Engineer: The target is a type IV pilus biogenesis protein from Rhodobacterales, possibly a single domain of it.

Target sequence: MATPEATPDNVAALATQQIPPQGHDPVLIGTFGPDTDARALLRLPSGRIERVASGDRLAGMQITAIAPGLLHAIRRGQSVTLTIPGE

Starting nanobody: EVQLVESGGGLVQPGGSLRLSCAASGRTSSIIEAGWFRQAPGKGRELVASILTRVDYSYYPDSVEGRFTISRDNAKRMVYLQMNSLRAEDTAVYYCAAKGRGSPGAYWAYWGQGTQVTVSS

In silico complex, binder last:
């Protein structure tokens, strides 16, 4: 209701907009391989761990780029950018 | 604690070009991705370009691919959107946005106030 950014007179607020519910995104746990064939390990919300490369589709995401410590994907028209936790 | 301010909007004829700028201030070292969204009257906001701050990768949806180019100058804390071959359907308020490190992957934490682009004869 009372989100400061929405500034609507009557809206419900999200008290902490930076911290959405847990478990929505896969967790990037590692990247490896040469620049020309980079791979990533993702932990899915289900707990499964999957290895992916650019061009793969996983969990509704189209994987578009993998670089050291980073993965980019598109999901439902949204840019999803994952970094290794704690970095 | 990151502020974004857009500039460069205006009125342009179909087929014309505009360059939008986004100045970032505050703790900008935490930004991992910057992007441009647009919102036409009566429509939702849509991503039209994004760029990663630390690797050479940019993304565009099909509707603007080949016409729009996002770029960045990290030293000046600037992000740009070059828009070419503009069409009436590109008319919208354009917003600069950014993702912070440690946020959920699809979450854009920082937004500018927007700049109007109008493509009309």

Analyst: Every structure and binding effect discussed here is a computed prediction, not a measurement.

Engineer: Numbering sequentially along each chain, what does Tyr57Ser/Gly105Tyr do to the nanobody?

Analyst: In CDR2, Tyr57 hydrogen-bonds to the target's Thr64 and rests against Ala65 and His72. In CDR3, the Gly105 backbone bonds to Asp25 and Thr81. The variant ranks higher and becomes the parent. The pose shifts, leaving Ser57 only grazing the target, while Tyr105 lies against Asp25, Val80 and Leu82 and bonds to Arg75. The binder's Glu33 gains a bond to His72. The new ring plausibly covers exposed hydrophobic surface, though neither replacement is tested alone.

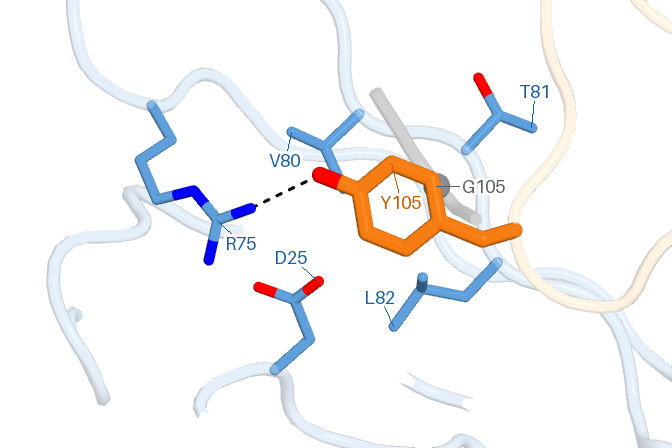
Gly105Tyr near Asp25, Arg75, Val80 and Leu82, with the old side chain gray, the new one orange and target residues blue. Dashes in these pictures mark polar contacts in a single prediction; only those that persist from model to model count as bonds in the text.

Engineer: What about Glu33Gln/Tyr59Ile?

Analyst: Glu33, in CDR1, hydrogen-bonds to the target's His72, Ser79 and Thr81, and Tyr59, in CDR2, leans on Ile74. This ranks far lower, with no reliable placement of the binder. Glutamine trades an acceptor oxygen for a donor group, which may disrupt that network, but losing the ring could also matter.

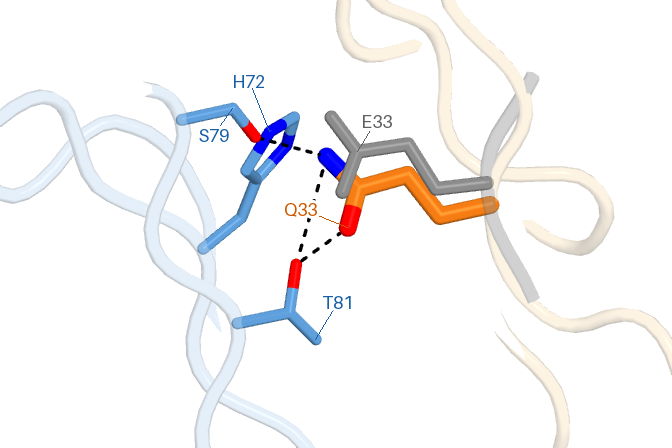
Glu33Gln with the target's His72, Ser79 and Thr81.

Engineer: And Leu52Val/Ser103Tyr?

Analyst: Leu52, in CDR2, touches the target's Leu70 and His72, and the Ser103 backbone bonds to Thr83. The result is a far lower rank. Val52 keeps only His72, and Tyr103 meets Gln17 and Gln18 instead of Thr83. Shorter reach and a lost backbone bond may both contribute.

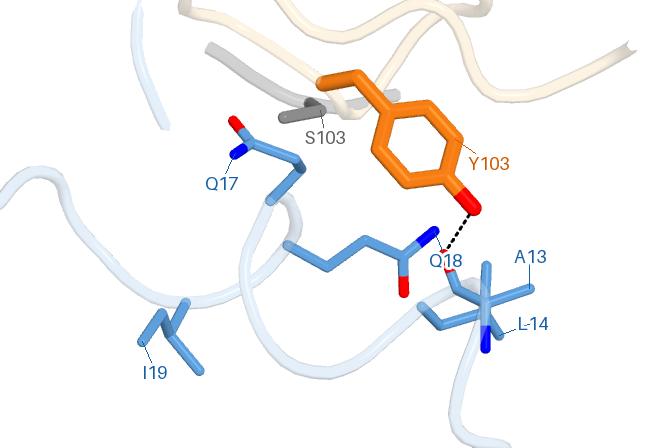
Ser103Tyr with the target's Gln17, Gln18 and Ile19.

Engineer: How does Ser103Arg/Pro104Glu fare?

Analyst: Both original residues bond through their backbones to the target's Thr83, and Pro104 also sits against Pro85. It ranks far below the parent. The binder moves, and neither new residue holds a steady contact. Long, charged side chains probably suit this largely uncharged edge poorly.

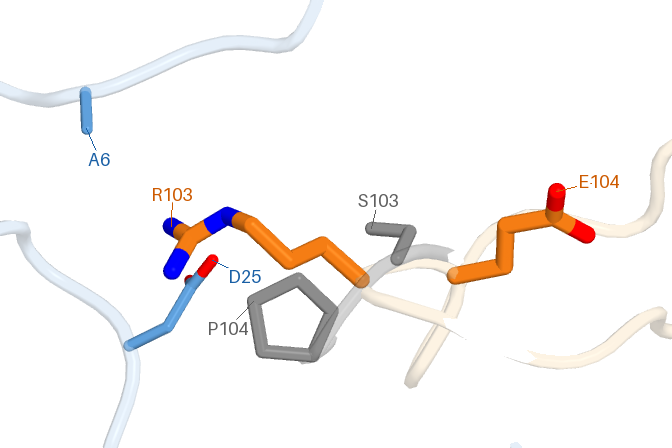
Ser103Arg/Pro104Glu with the target's Ala6 and Asp25, the old binder overlaid on the new pose.

Engineer: What happens with Ser103Asp/Tyr105Phe?

Analyst: Ser103 has its backbone bond to the target's Thr83, while Tyr105 contacts Asp25, Arg75, Val80 and Leu82. The ranking falls far lower, and the docking is uncertain. Phenylalanine lacks the hydroxyl that can bond to Arg75, and aspartate adds a charge, but their effects cannot be separated.

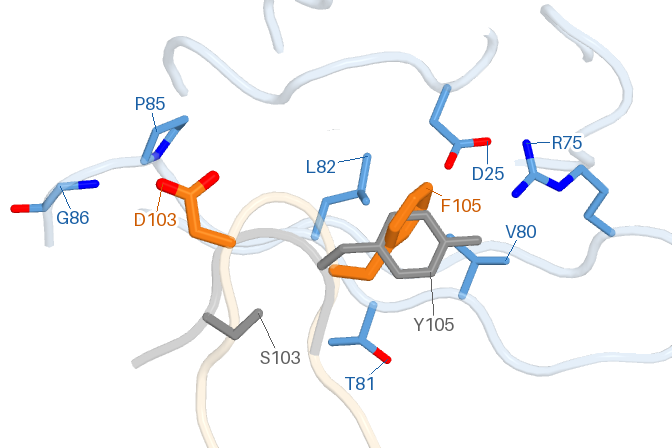
Ser103Asp/Tyr105Phe overlaid on the parent's pose, near the target's Asp25, Arg75, Leu82 and Pro85.

Engineer: Next is Glu33Gln/Lys99Arg.

Analyst: Glu33 and the CDR3 residue Lys99 both hydrogen-bond to the target's Ser79 and Thr81, with Glu33 also reaching His72. This variant ranks far lower and finds no dependable binding position. The original acid and amine may form a closely fitted pair that an amide and a bulkier guanidinium cannot reproduce.

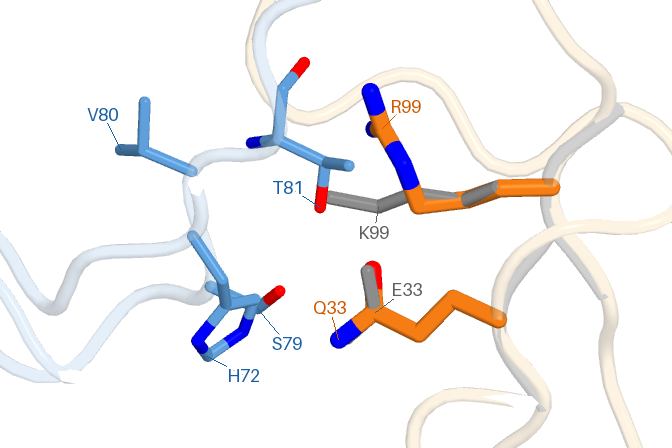
Glu33Gln/Lys99Arg overlaid on the parent's pose, with the target's His72, Ser79 and Thr81.

Engineer: What of Glu33Ser/Arg54Glu?

Analyst: Glu33 ties into the target's His72, Ser79 and Thr81, whereas Arg54, in CDR2, has no lasting contact. The pair ranks far lower, with no trustworthy pose. Serine is probably too short to span those partners, although the charge reversal at 54 may contribute.

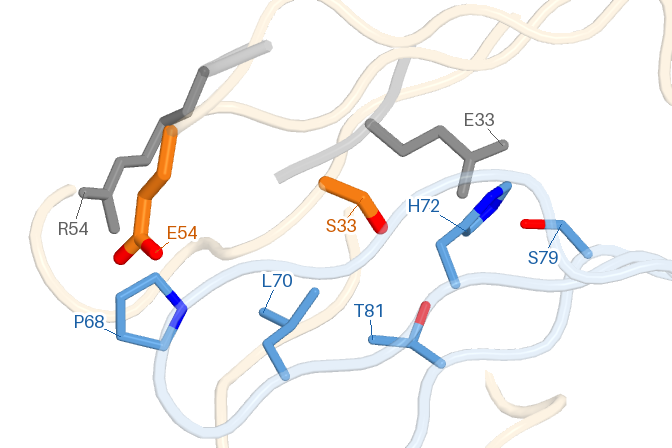
Glu33Ser/Arg54Glu with the target's Leu70, His72, Ser79 and Thr81.

Engineer: And Pro104Lys/Ala106Gln?

Analyst: Pro104 and Ala106 pair backbone to backbone with the target's Thr83 and Thr81, respectively, much as neighboring strands do. The replacements rank far lower. In a shifted pose, Lys104 loses steady contact and Gln106 moves to Gln78 and Val80. Both pairings disappear, suggesting that the loop no longer fits along the strand.

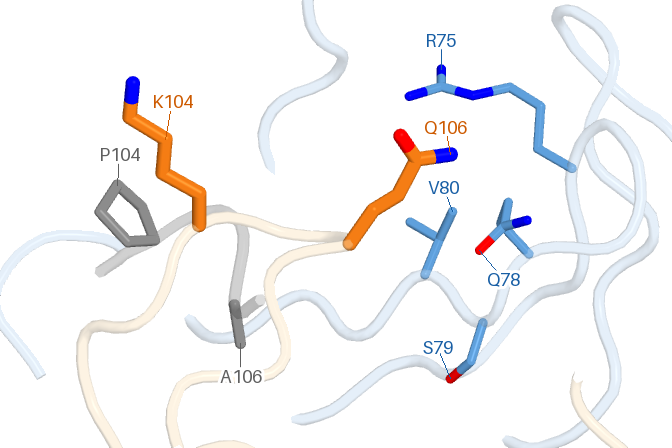
Pro104Lys/Ala106Gln with the target's Gln78 and Val80, the old binder overlaid on the new pose.

Engineer: Where does Ser50Thr/Pro104Asp land?

Analyst: Ser50, in CDR2, just brushes the target's His72, and Pro104 contacts Thr83 and Pro85. It ranks far beneath the parent. The pose changes, both new residues make only faint contact, and the backbone bonds of binder residues 103, 104 and 106 vanish. As with glutamate and lysine, a charge at 104 seems poorly matched to the proline-rich surface.

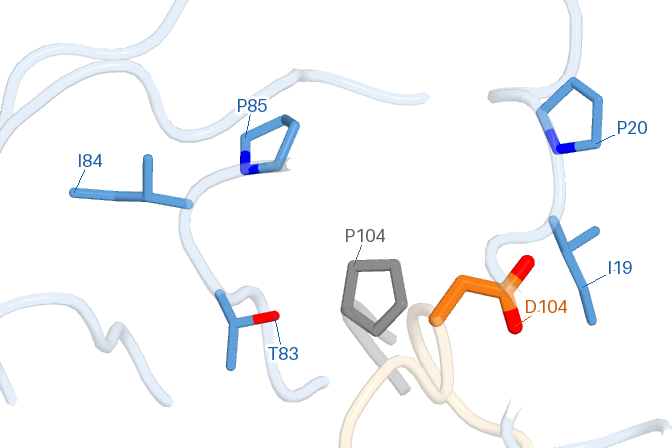
Pro104Asp with the target's Ile19, Pro20, Thr83 and Pro85.

Engineer: What does Ser103Tyr/Tyr105Leu do?

Analyst: Ser103 bonds to the target's Thr83, and Tyr105 spans Asp25, Arg75, Val80 and Leu82. This one ranks lower, though less steeply. The binder shifts, Tyr103 settles against Ile84 and Pro85, and Leu105 retains only Asp25 and Leu82. Leucine may preserve part of the ring's hydrophobic role.

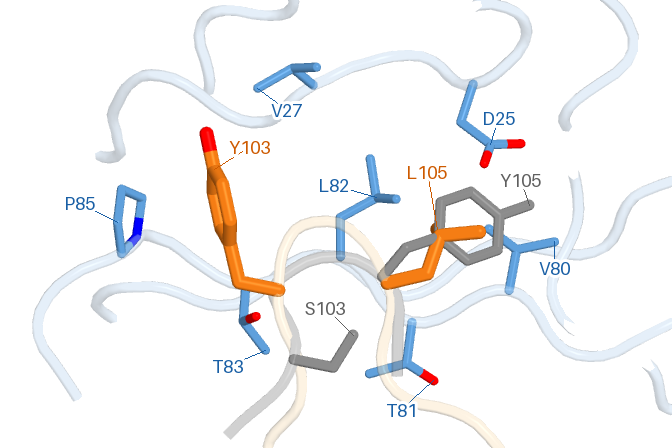
Ser103Tyr/Tyr105Leu with the target's Asp25, Leu82 and Pro85, the old binder overlaid on the new pose.

Engineer: How about Lys99Arg/Ala106Val?

Analyst: Lys99 bonds to the target's Ser79 and Thr81, and Ala106 nestles against Thr81, pairing with its backbone. A far lower rank follows, and no convincing complex emerges. Both replacements add bulk around the same threonine, so crowding is a reasonable guess.

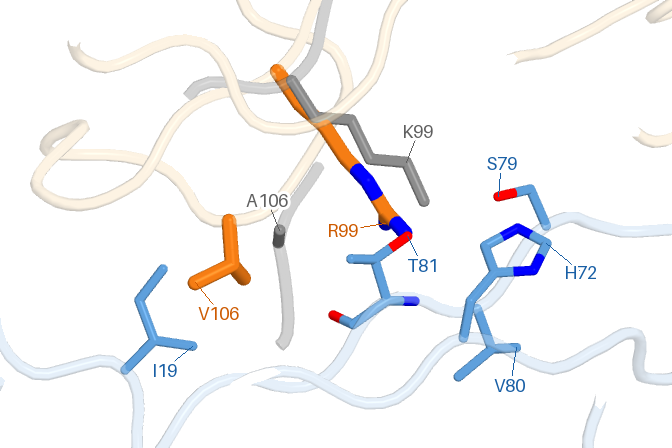
Lys99Arg/Ala106Val overlaid on the parent's pose, with the target's Ser79, Val80 and Thr81.

Engineer: And Arg54Lys/Gly102Leu?

Analyst: Arg54 has no stable partner, and Gly102, in CDR3, only skims the target's Glu87. The variant ranks far lower. Neither new side chain engages, yet the pose moves and binder residues 103 and 104 lose their bonds to Thr83. Glycine may permit a loop shape that leucine resists.

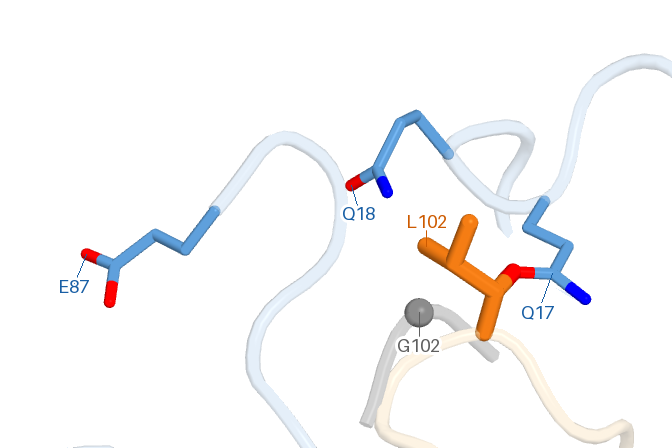
Gly102Leu with the target's Gln17, Gln18 and Glu87.

Engineer: What comes of Tyr59Trp/Pro104Phe?

Analyst: Tyr59 rests on the target's Ile74, and Pro104 touches Pro85 while pairing with Thr83. This ranks higher and is carried forward as the parent. Trp59 covers Ile74 and Gly77, while Phe104 keeps the backbone pairing and reaches Pro20, Val27 and Pro85. The binder's Leu47 gains contact with Ser79 and its Arg101 bonds to the Glu87 backbone, although Tyr105 lets go of Arg75 and Val80. Broader nonpolar coverage probably helps, but the credit cannot be divided.

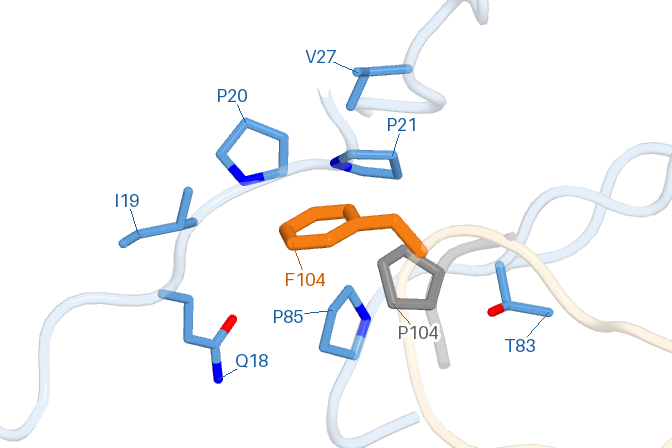
Pro104Phe with the target's Pro20, Val27, Thr83 and Pro85.

Engineer: On that parent, what about Ser50Asp/Tyr105Phe?

Analyst: Ser50 lightly touches the target's His72, and Tyr105 now lies against Asp25 and Leu82. It ranks far lower. Asp50 bonds to His72 and Ser79, and Phe105 adds Val80 and a backbone bond to Thr81, while binder residues Ile32, Leu47 and Trp59 lose contacts. The contacts do not clearly explain the drop, though a second acid sharing Glu33's partners could be costly.

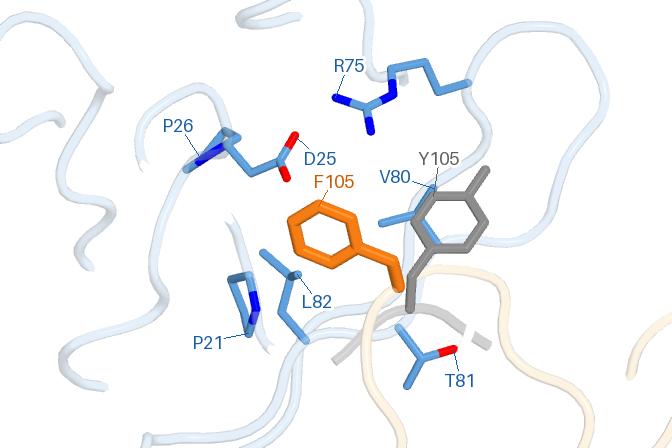
Tyr105Phe with the target's Asp25, Val80, Thr81 and Leu82.

Engineer: And Ser57Leu/Phe104Trp?

Analyst: Ser57 grazes the target's Thr64 and Ala65, while Phe104 sits among Pro20, Val27 and Pro85. The ranking is far lower. The pose shifts, with Leu57 meeting Ala65 and His72, and Trp104 moving to Pro20, Pro21 and Asp25. The Thr83 pairing at 104 goes, as does Glu33's bond to His72. Tryptophan may be too large, or leucine may disturb His72.

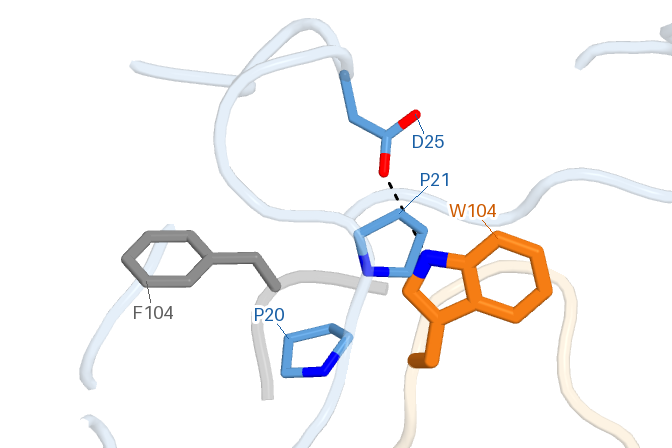
Phe104Trp with the target's Pro20, Pro21 and Asp25, the old binder overlaid on the new pose.

Engineer: How does Gly102Phe/Phe104Met compare?

Analyst: Gly102 has no persistent contact, whereas Phe104 holds the target's Pro20, Val27, Thr83 and Pro85. This ranks far below the parent. In the altered pose, Phe102 finds no steady partner, Met104 touches only Pro21, and Ala106 loses its bond to Thr81. Lost glycine flexibility or the missing ring could be responsible.

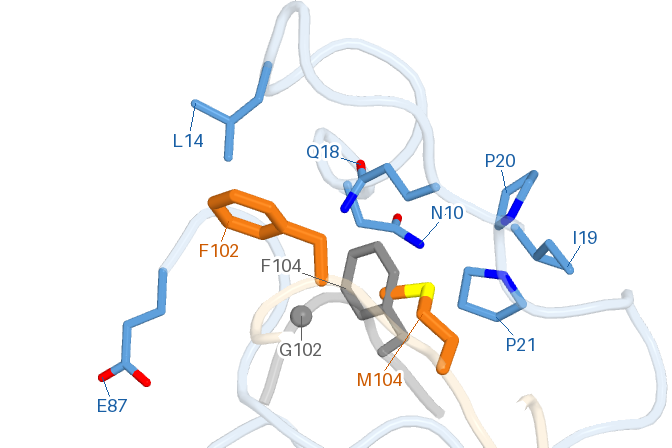
Gly102Phe/Phe104Met with the target's Pro20, Pro21 and Glu87.

Engineer: What about Glu33His/Tyr105Ser?

Analyst: Glu33 bonds to the target's His72, Ser79 and Thr81, and Tyr105 covers Asp25 and Leu82. The variant ranks far lower, with its placement unresolved. Removing both the carboxylate and the ring plausibly weakens separate anchors at once.

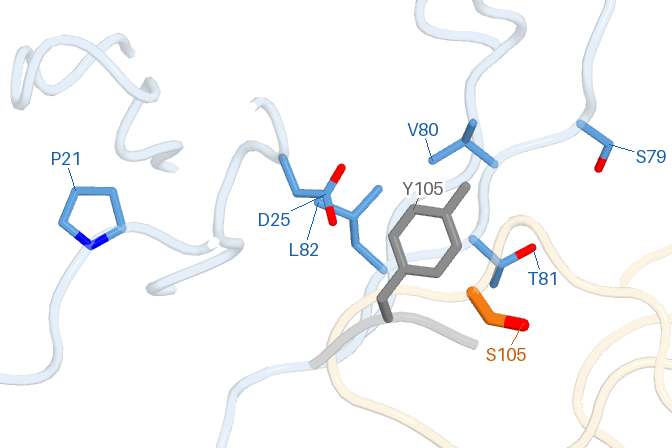
Tyr105Ser with the target's Asp25, Val80 and Leu82.

Engineer: Which design is best overall?

Analyst: Tyr57Ser/Tyr59Trp/Pro104Phe/Gly105Tyr ranks far higher than the start, with moderate confidence in its predicted interface.

Its sequence is: EVQLVESGGGLVQPGGSLRLSCAASGRTSSIIEAGWFRQAPGKGRELVASILTRVDSSWYPDSVEGRFTISRDNAKRMVYLQMNSLRAEDTAVYYCAAKGRGSFYAYWAYWGQGTQVTVSS

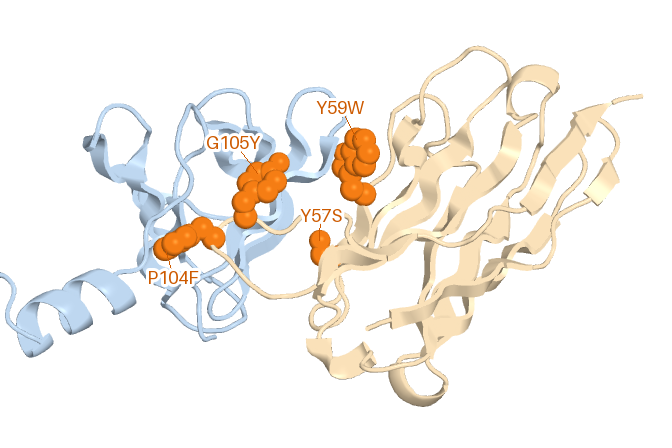
The whole final complex, with the target pale blue, the binder pale orange and side chains differing from the start as orange spheres.

Engineer: So what does this target want from a binder?

Analyst: The predictions favor a polar center, with the binder's Glu33 and Lys99 bonding to the target's Ser79 and Thr81, and Glu33 also to His72. Beside it, CDR3 lays its backbone along Thr81 and Thr83, with small residues at 102, 103 and 106. Aromatic side chains surround this core: Trp59 over Ile74, Phe104 among Pro20, Val27 and Pro85, and Tyr105 against Asp25 and Leu82.

Because replacements come in pairs, individual preferences remain inferences. Still, the predictions argue against altering Glu33 or Lys99, adding bulk at 102, 103 or 106, placing charge at 103 or 104, or exchanging Phe104 or Tyr105 even for similar residues. New contacts seem to offer little when CDR3 loses its pairing with the target strand.